Researcher: The target is the toxin component of a bacterial toxin-antitoxin system.

Target sequence: MKYYDWNKEKNDLLKIERDISFEQVVIAIESGGLLEIVKHPNSRKYPNQKIYLVNIDNYVYLAPFVEDEEKIFLKTIIPSKKATRKYLFKGGDTK

Starting minibinder sequence: DLVNRLAVAQEALFRRNYGGELLRRLRAVKTEEEFEEIIDELRAIFRAELRELLAAAGIDPDEITDEAYGEAFSDIRLELYYWWKDN

Backbone model:
């Protein structure tokens, strides 16, 4: 089973700037909050980078990652209004 | 590893110094081609500043591959891409 890793300074900045952390992403993945895994939008240039789409507190975040044999390295956490609408509200809830 | 750590610090400085004007430019962009043109400009700026940080830390910037510089820029690119899609 692979372990999750990340840059500590980046995690601290995400907590300060976005009130979100890599620990929350991991908890979401392990507790049924993982919605989808997608390829990097520029998959030709970044073929080994993928993105977790995770539900945290009814909002969707993108967590790009790279993976080797031993670990999954989380790179950042990006909030997405469009993904939130697509995955959590598309079925019948519009404003 | 060291490049990734410097990239995180550089990303924070970059956002503080370029955020408002950059986001204003991106909001006016309508095509993927226009987006990529702006991103190419930013990649060059980010790369130059990261090279300065590496040199100040005693690391020869020419020892770093173009792929490594690209990986260091990757997070900023994704941030801007998904911000652009949301706005």
């Amino acid at each position: 089973m692979k372990y999750y890793d990340w840059n500590k300074e980046k995690n601290d900045l995400l907590k300060i700037e976005r009130d979100i952390s890599f620990e929350q992403v991991v908890i979401a993945i392990e507790s049924g909050g993982l919605l989808e895994i997608v390829k990097h939008p520029n998959s030709r240039k970044y073929p080994n980078q993928k993105i977790y789409l995770v539900n945290i507190d009814n909002y969707v975040y993108l967590a790009p990652f790279v993976e080797d044999e031993e670990k999954i390295f989380l790179k950042t956490i990006i909030p997405s209004k469009k993904a939130t609408r697509k995955y959590l509200f598309k079925g019948g809830d519009t404003k | 590893d060291l490049v990734n750590r410097l990239a995180v610090a550089q990303e924070a400085l970059f956002r503080r110094n370029y955020g408002g004007e950059l986001l204003r430019r991106l909001r006016a962009v309508k095509t993927e081609e226009e987006f990529e043109e702006i991103i190419d400009e930013l990649r060059a700026i980010f790369r130059a500043e990261l090279r300065e940080l590496l040199a100040a830390a005693g690391i020869d910037p020419d020892e770093i591959t173009d792929e490594a510089y690209g990986e260091a820029f990757s997070d900023i690119r994704l941030e801007l891409y998904y911000w652009w899609k949301d706005n």

Modeller: The structures and the binding outcomes drawn from them are all computed, not measured.

Researcher: The first candidate changes the binder's Arg5 to Leu in helix 1 and Arg77 to Ile in helix 3. What happens?

Modeller: Predicted binding is reduced. Binder Arg77 rests against target Tyr46, which the shorter, branched Ile hardly reaches. Position 5 loses a marginal contact with target Glu9, and binder Val8 leaves target Lys10. Either edit could be responsible. The starting design remains the parent, the design on which further edits are made.

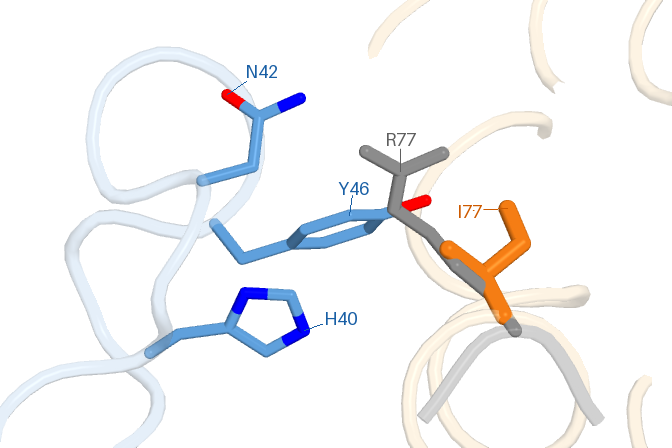
Arg77 to Ile beside target His40, Asn42 and Tyr46, with the old side chain gray, the new one orange and target residues blue. Each close-up shows one of several predicted models, with close polar atoms joined by dashes; the discussion ignores those that don't recur across predictions.

Researcher: What about Glu11 to Ile in helix 1 with Gly70 to Ala in helix 3?

Modeller: This candidate is expected to be a weaker binder. Binder Glu11 forms a salt bridge with target Lys10, which uncharged Ile cannot replace. Ala70 keeps the backbone hydrogen bond to target Tyr46, so the missing charge pair is the likelier cause, though hydrogen bonds to target Thr76 and Lys81 also disappear elsewhere.

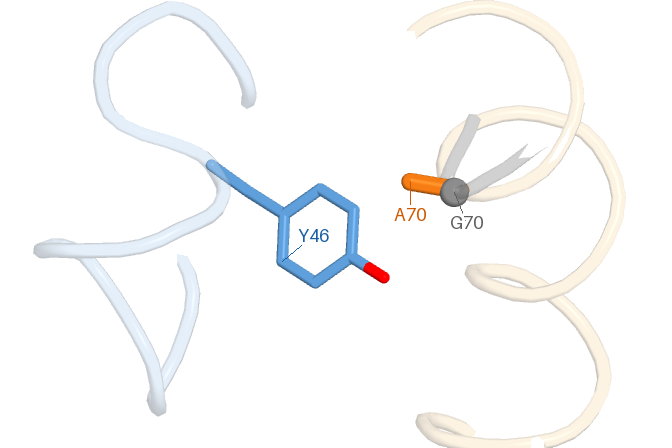
Gly70 to Ala next to target Tyr46.

Researcher: And Glu11 to Asp, with Glu71 to Asp, Ser74 to Asn and Asp86 to Glu along helix 3?

Modeller: Together they are predicted to be harmful. Asp11 still pairs with target Lys10, and Asn74 adds a hydrogen bond to target Tyr46. However, Asp71 loses faint contacts with target Gln49 and Lys75, and Glu86 holds target Ser80 and Lys82 but releases Lys81. That loss suggests side-chain length matters even when charge is preserved.

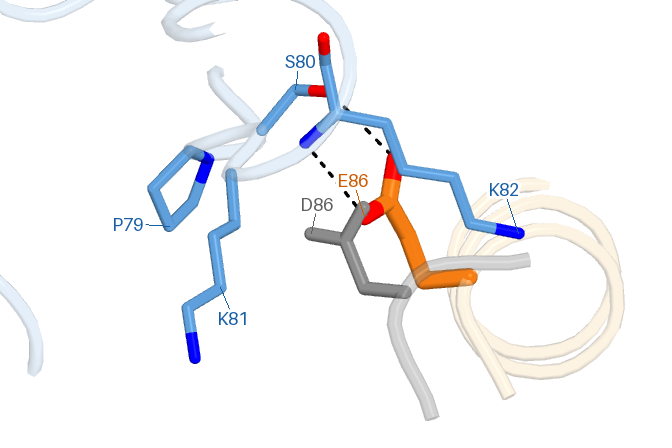
Asp86 to Glu with target Pro79, Ser80, Lys81 and Lys82.

Researcher: How do Leu22 to Ile in helix 1 and Leu50 to Phe in helix 2 fare?

Modeller: They are expected to reduce affinity. Neither position has a lasting contact with the target, before or after. Elsewhere, binder Val8 and Asp75 stop packing against target Lys10 and Lys75, respectively. The new shapes may alter how the binder's helices fit together.

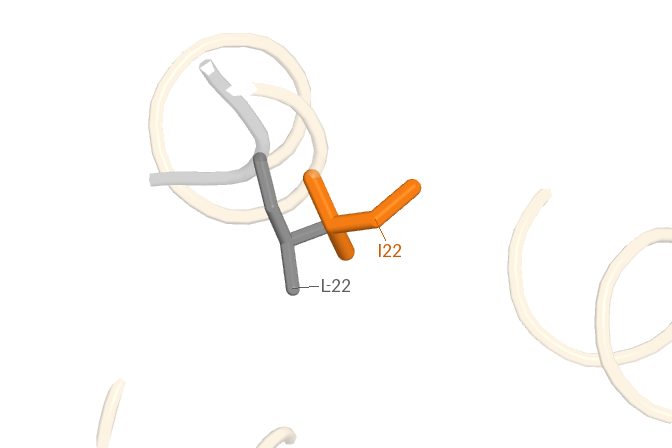
Leu22 to Ile, with no target residue near enough to draw.

Researcher: Next are Glu79 to Val and Asp86 to Leu, both in helix 3.

Modeller: Predicted binding is sharply reduced, and the candidate cannot be placed reliably on the target. In the parent, Glu79 forms a salt bridge with target Arg18 and a hydrogen bond with target Thr76, while Asp86 hydrogen-bonds to the target backbone at Lys81 and Lys82. Hydrocarbon side chains can do neither job, which plausibly removes two anchors at once.

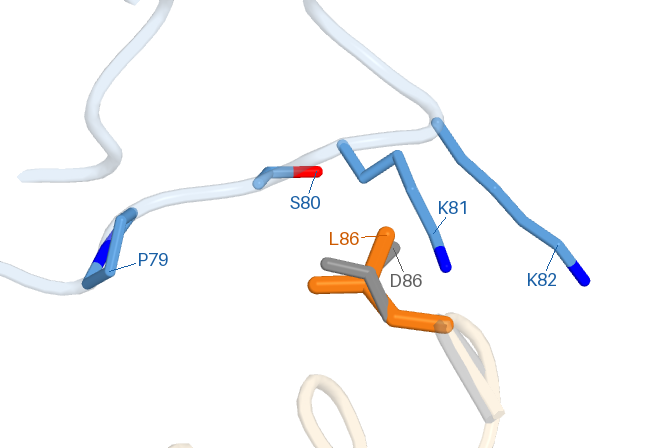
Asp86 to Leu, overlaid on the parent's pose, with target Pro79, Ser80, Lys81 and Lys82.

Researcher: What follows from Gly70 to Tyr and Asp75 to Arg in the same helix?

Modeller: A much weaker binder is expected, with no dependable bound arrangement. The parent's Asp75 lies against target Lys75 and Thr76 and pairs with the lysine's charge. Arg would put positive beside positive, a likely penalty, although the bulk of Tyr70 could also contribute.

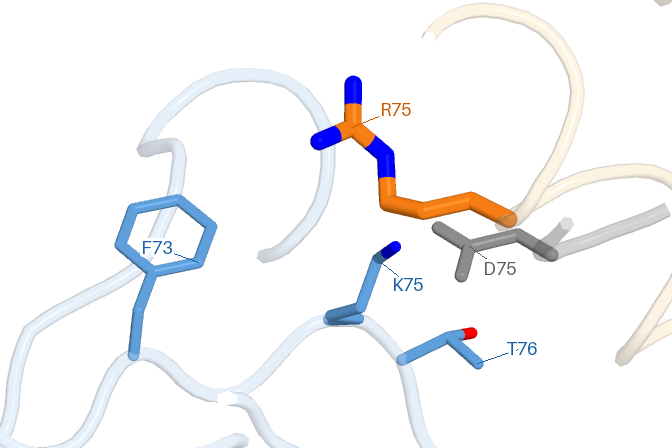
Asp75 to Arg near target Phe73, Lys75 and Thr76.

Researcher: Suppose the edits are Glu79 to Met and nearby Tyr81 to Trp.

Modeller: That pair is predicted to be very harmful, and the new contacts are too uncertain to describe. Met is about as long as Glu but lacks the charge that complements target Arg18. Binder Tyr81 sits against target Pro41, where a larger ring might fit poorly. Still, losing Glu79 again accompanies a large drop.

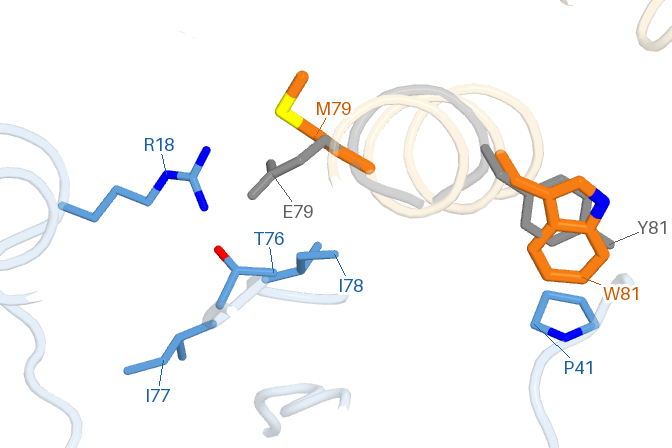
Glu79 to Met and Tyr81 to Trp with target Arg18, Pro41, Thr76 and Ile78.

Researcher: One candidate spans all three helices: Gly19 to Leu, Leu42 to Ala, Gly70 to Glu and Tyr82 to Val. How does it compare?

Modeller: Predicted binding is improved, and it becomes the parent with all four edits. Where Gly70 offers only a backbone hydrogen bond, Glu70 lies against target Lys45 and Tyr46 and hydrogen-bonds to the tyrosine. Val82 gives up Tyr82's contacts with target Pro41, Ile51 and Leu62, keeping Ile78 and adding Ser80.

Meanwhile, binder Leu78 trades target His40 for Ile51 and Ile78, perhaps using room the ring leaves, and binder Glu71 gains a hydrogen bond to target Gln49. Binder positions 19 and 42 make no stable target contact. No single edit can be given the credit.

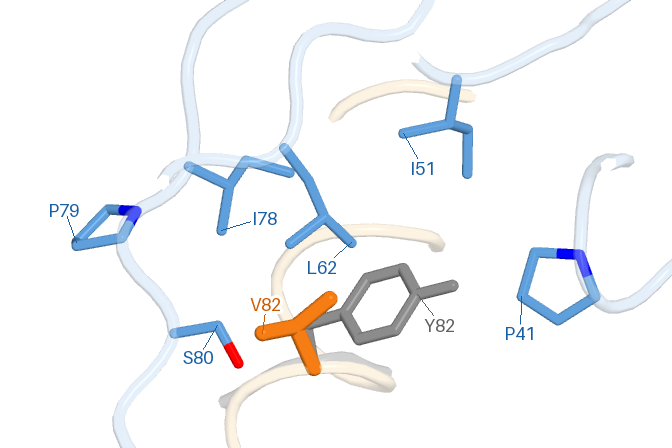
Tyr82 to Val among target Pro41, Ile51, Leu62, Ile78 and Ser80.

Researcher: From that parent, what about Asn17 to Lys, Glu70 to Gly, Arg77 to Glu and Val82 to Tyr?

Modeller: The combination is expected to reduce affinity. Gly70 loses the packing against target Lys45 and Tyr46. Tyr82 reaches target Pro41 and Leu62 instead of Ile78 and Ser80, and binder Asp86 also leaves that serine. Glu77 adds hydrogen bonds to target Asn42 and Tyr46, while Lys17, in helix 1, stays off the interface. The two reversions may outweigh whatever Glu77 offers.

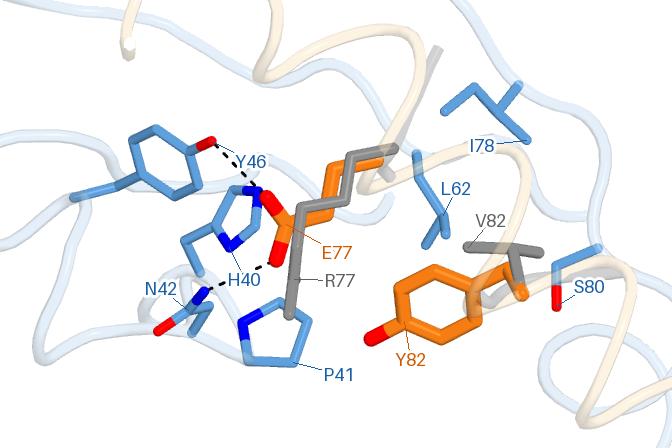
Arg77 to Glu and Val82 to Tyr with target Pro41, Asn42, Tyr46, Leu62, Ile78 and Ser80.

Researcher: And Asn4 to Gln, Glu71 to Met, Glu79 to Leu and Val82 to Trp?

Modeller: This is expected to be a far weaker binder, and no trustworthy pose emerges. The parent's Asn4 only grazes target Asn7, but its Glu71 and Glu79 form salt bridges with target Lys75 and Arg18. Both acids are removed, and Trp may crowd the spot where Val82 meets target Ile78 and Ser80.

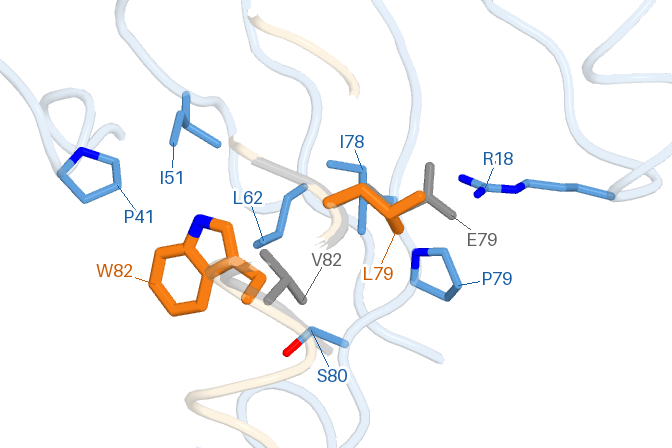
Val82 to Trp and Glu79 to Leu with target Arg18, Pro41, Ile78 and Ser80.

Researcher: How about Glu11 to Lys, Ala12 to Val, Glu71 to Asp and Glu79 to Phe?

Modeller: Predicted binding is greatly reduced, again without a reliable placement. Judging from the parent, binder Lys11 would face the like charge of target Lys10, and Phe79 could not form the salt bridge with target Arg18. Asp71 might fall short of target Gln49 and Lys75. Binder Ala12 merely brushes target Leu13, making that edit a less obvious cause.

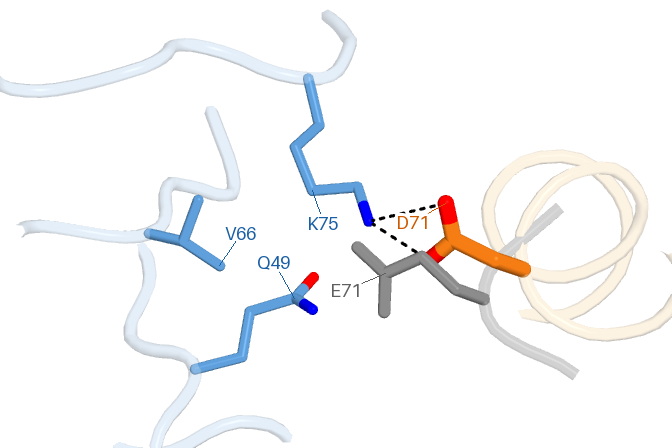
Glu71 to Asp beside target Gln49, Val66 and Lys75.

Researcher: What do Arg15 to Asp in helix 1 and Glu79 to Val do?

Modeller: They are predicted to be strongly harmful. Val79 keeps the contact with target Ile78 but loses the salt bridge to target Arg18, suggesting that packing cannot substitute for charge here. Asp15 has no persistent contact, removing both an attraction to target Glu17 and a repulsion from target Arg18. Binder Asp86 also loses its hydrogen bond to target Ser80, so the blame may be shared.

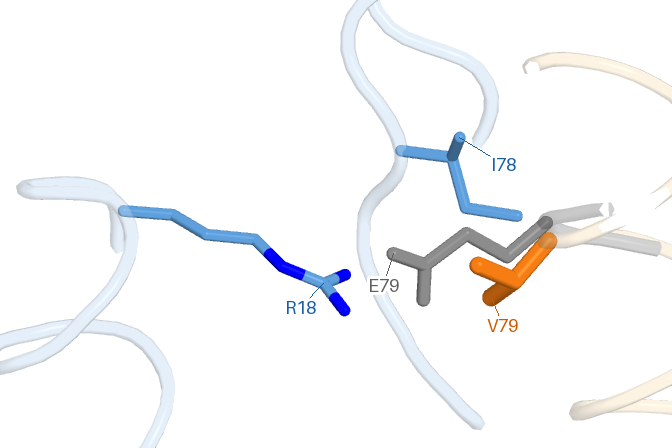
Glu79 to Val with target Arg18 and Ile78.

Researcher: Then Arg77 to Met, with Lys85 to Glu near the end of helix 3?

Modeller: Predicted binding is essentially unchanged, so the parent stays. Glu85 turns a glancing contact with target Lys82 into a salt bridge. Met77 keeps target Asn42 and swaps Tyr46 for His40. Binder Glu70 no longer leans on target Lys45, and binder Asp86 loses its hydrogen bond to target Ser80. The gains and losses may cancel.

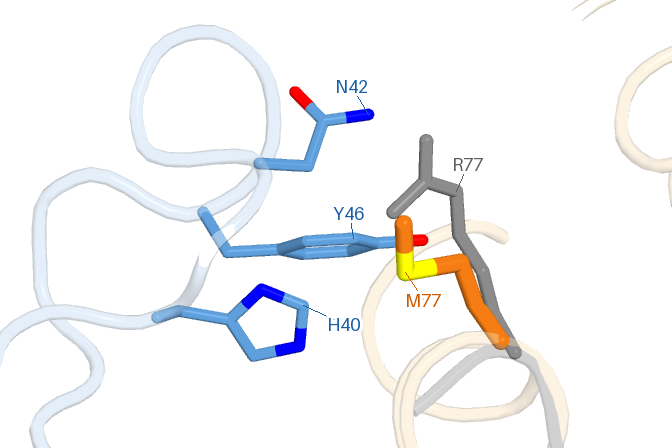
Arg77 to Met near target His40, Asn42 and Tyr46.

Researcher: What about Tyr18 to His and Leu23 to Arg in helix 1?

Modeller: These are expected to enhance affinity, and both carry forward into the new parent. The contacts do not explain it: neither position engages the target steadily before or after, and the only change is that binder Glu79 stops packing against target Ile78.

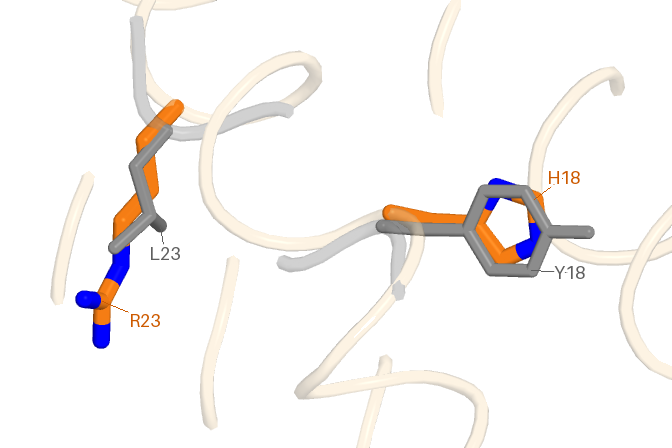
Tyr18 to His and Leu23 to Arg, with no target residue within drawing range.

Researcher: How does that parent respond to Arg5 to Leu and Ser74 to Tyr?

Modeller: The candidate is expected to be a much weaker binder. Ser74 touches target Tyr46 and hydrogen-bonds to target Gln49, while Tyr74 also reaches target His40, Pro64 and Lys75. Yet binder Glu70, Glu71 and Asp75 each lose an interaction, as though the ring displaces its neighbours. Leu5 also forfeits a salt bridge with target Glu9. More contact at one residue need not make a better interface.

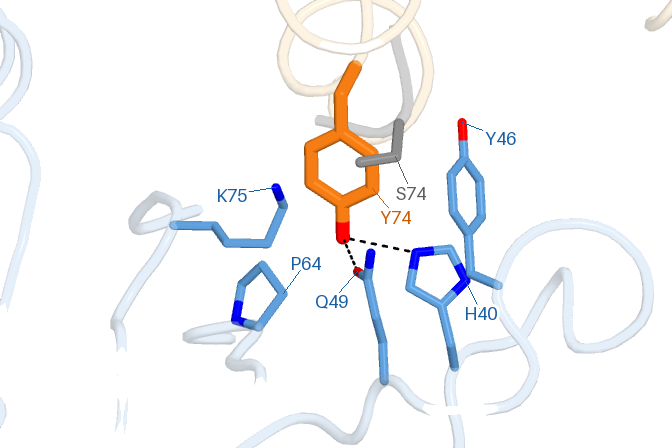
Ser74 to Tyr among target His40, Tyr46, Gln49, Pro64 and Lys75.

Researcher: And Phe35 to Lys with Ile38 to Val in helix 2?

Modeller: Predicted binding is reduced. Both positions lie off the interface in either form, and the one new contact brings binder Lys85 near the like charge of target Lys82. Losing hydrophobic bulk may loosen the binder's own fold, but that is an inference.

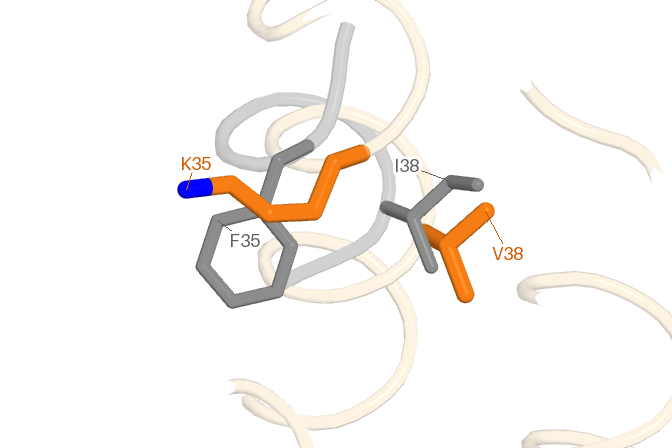
Phe35 to Lys and Ile38 to Val, with no target residue close enough to show.

Researcher: What happens with Glu71 to Phe and Arg77 to Glu?

Modeller: The pair is predicted to be helpful, and both edits are kept. Phe71 gives up a hydrogen bond to target Gln49 and a salt bridge to target Lys75. Instead it lies against target Val66 and Lys75, with a backbone hydrogen bond to the latter. A ring can suit both valine and the hydrocarbon stem of lysine.

Glu77 retains Arg's contacts with target Asn42 and Tyr46, adds hydrogen bonds to both, and reaches target His40. Binder Glu70 leaves target Tyr46 and forms a salt bridge with target Lys45. Since Glu77 also appears in a candidate with reduced predicted binding, it does not guarantee a gain.

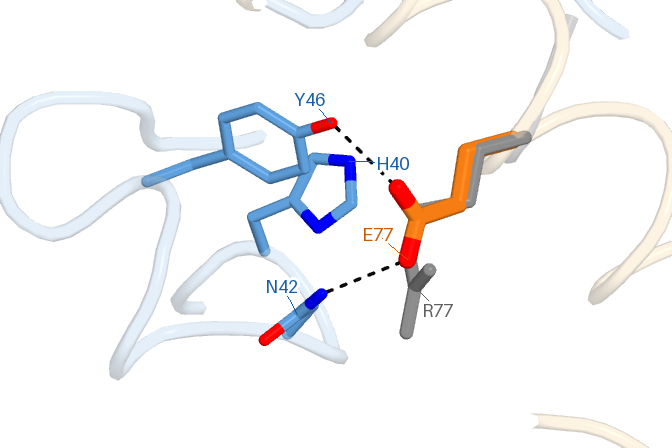
Arg77 to Glu beside target His40, Asn42 and Tyr46.

Researcher: Which design is best overall?

Modeller: That last candidate, which is expected to be a far stronger binder than the start. It carries Tyr18 to His, Gly19 to Leu, Leu23 to Arg, Leu42 to Ala, Gly70 to Glu, Glu71 to Phe, Arg77 to Glu and Tyr82 to Val.

Final sequence: DLVNRLAVAQEALFRRNHLGELRRRLRAVKTEEEFEEIIDEARAIFRAELRELLAAAGIDPDEITDEAYEFAFSDIELELYVWWKDN

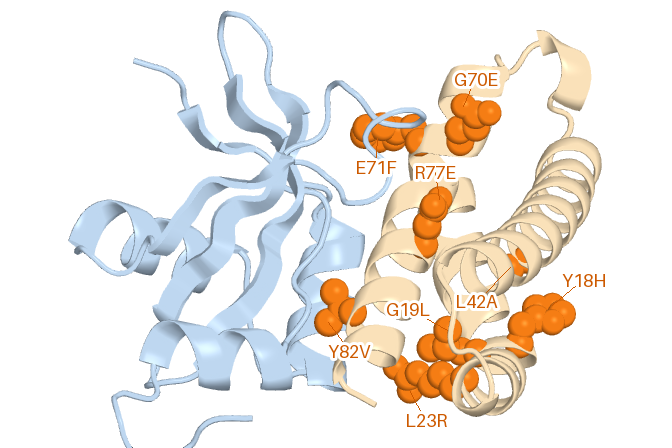
The final complex, with the target pale blue, the binder pale orange and side chains that differ from the start as orange spheres.

Researcher: So what does this target want from a binder?

Modeller: The predictions favor an interface carried by helix 3, with acids around a hydrophobic centre. Binder Glu70, Asp75 and Glu79 pair with target Lys45, Lys75 and Arg18, respectively, supported from helix 1 by Glu11 at target Lys10. Binder Glu77 hydrogen-bonds to the target loop bearing Asn42 and Tyr46, and binder Asp86 holds the target backbone at Lys81 and Lys82.

For packing, they favor binder Leu78 against target Pro41, Ile51, Pro64 and Ile78, accompanied by aromatic rings at binder positions 71 and 81, a compact Val at 82 and a small Ser at 74.

They argue most consistently against hydrophobic replacements for binder Glu79, since every candidate with one shows a large predicted loss. Positive charge at binder positions 11 or 75, a bulky ring at 74, replacing Asp86 and stripping hydrophobic bulk from 35 and 38 also look best avoided. Because the edits come in groups, each single-position preference remains an inference.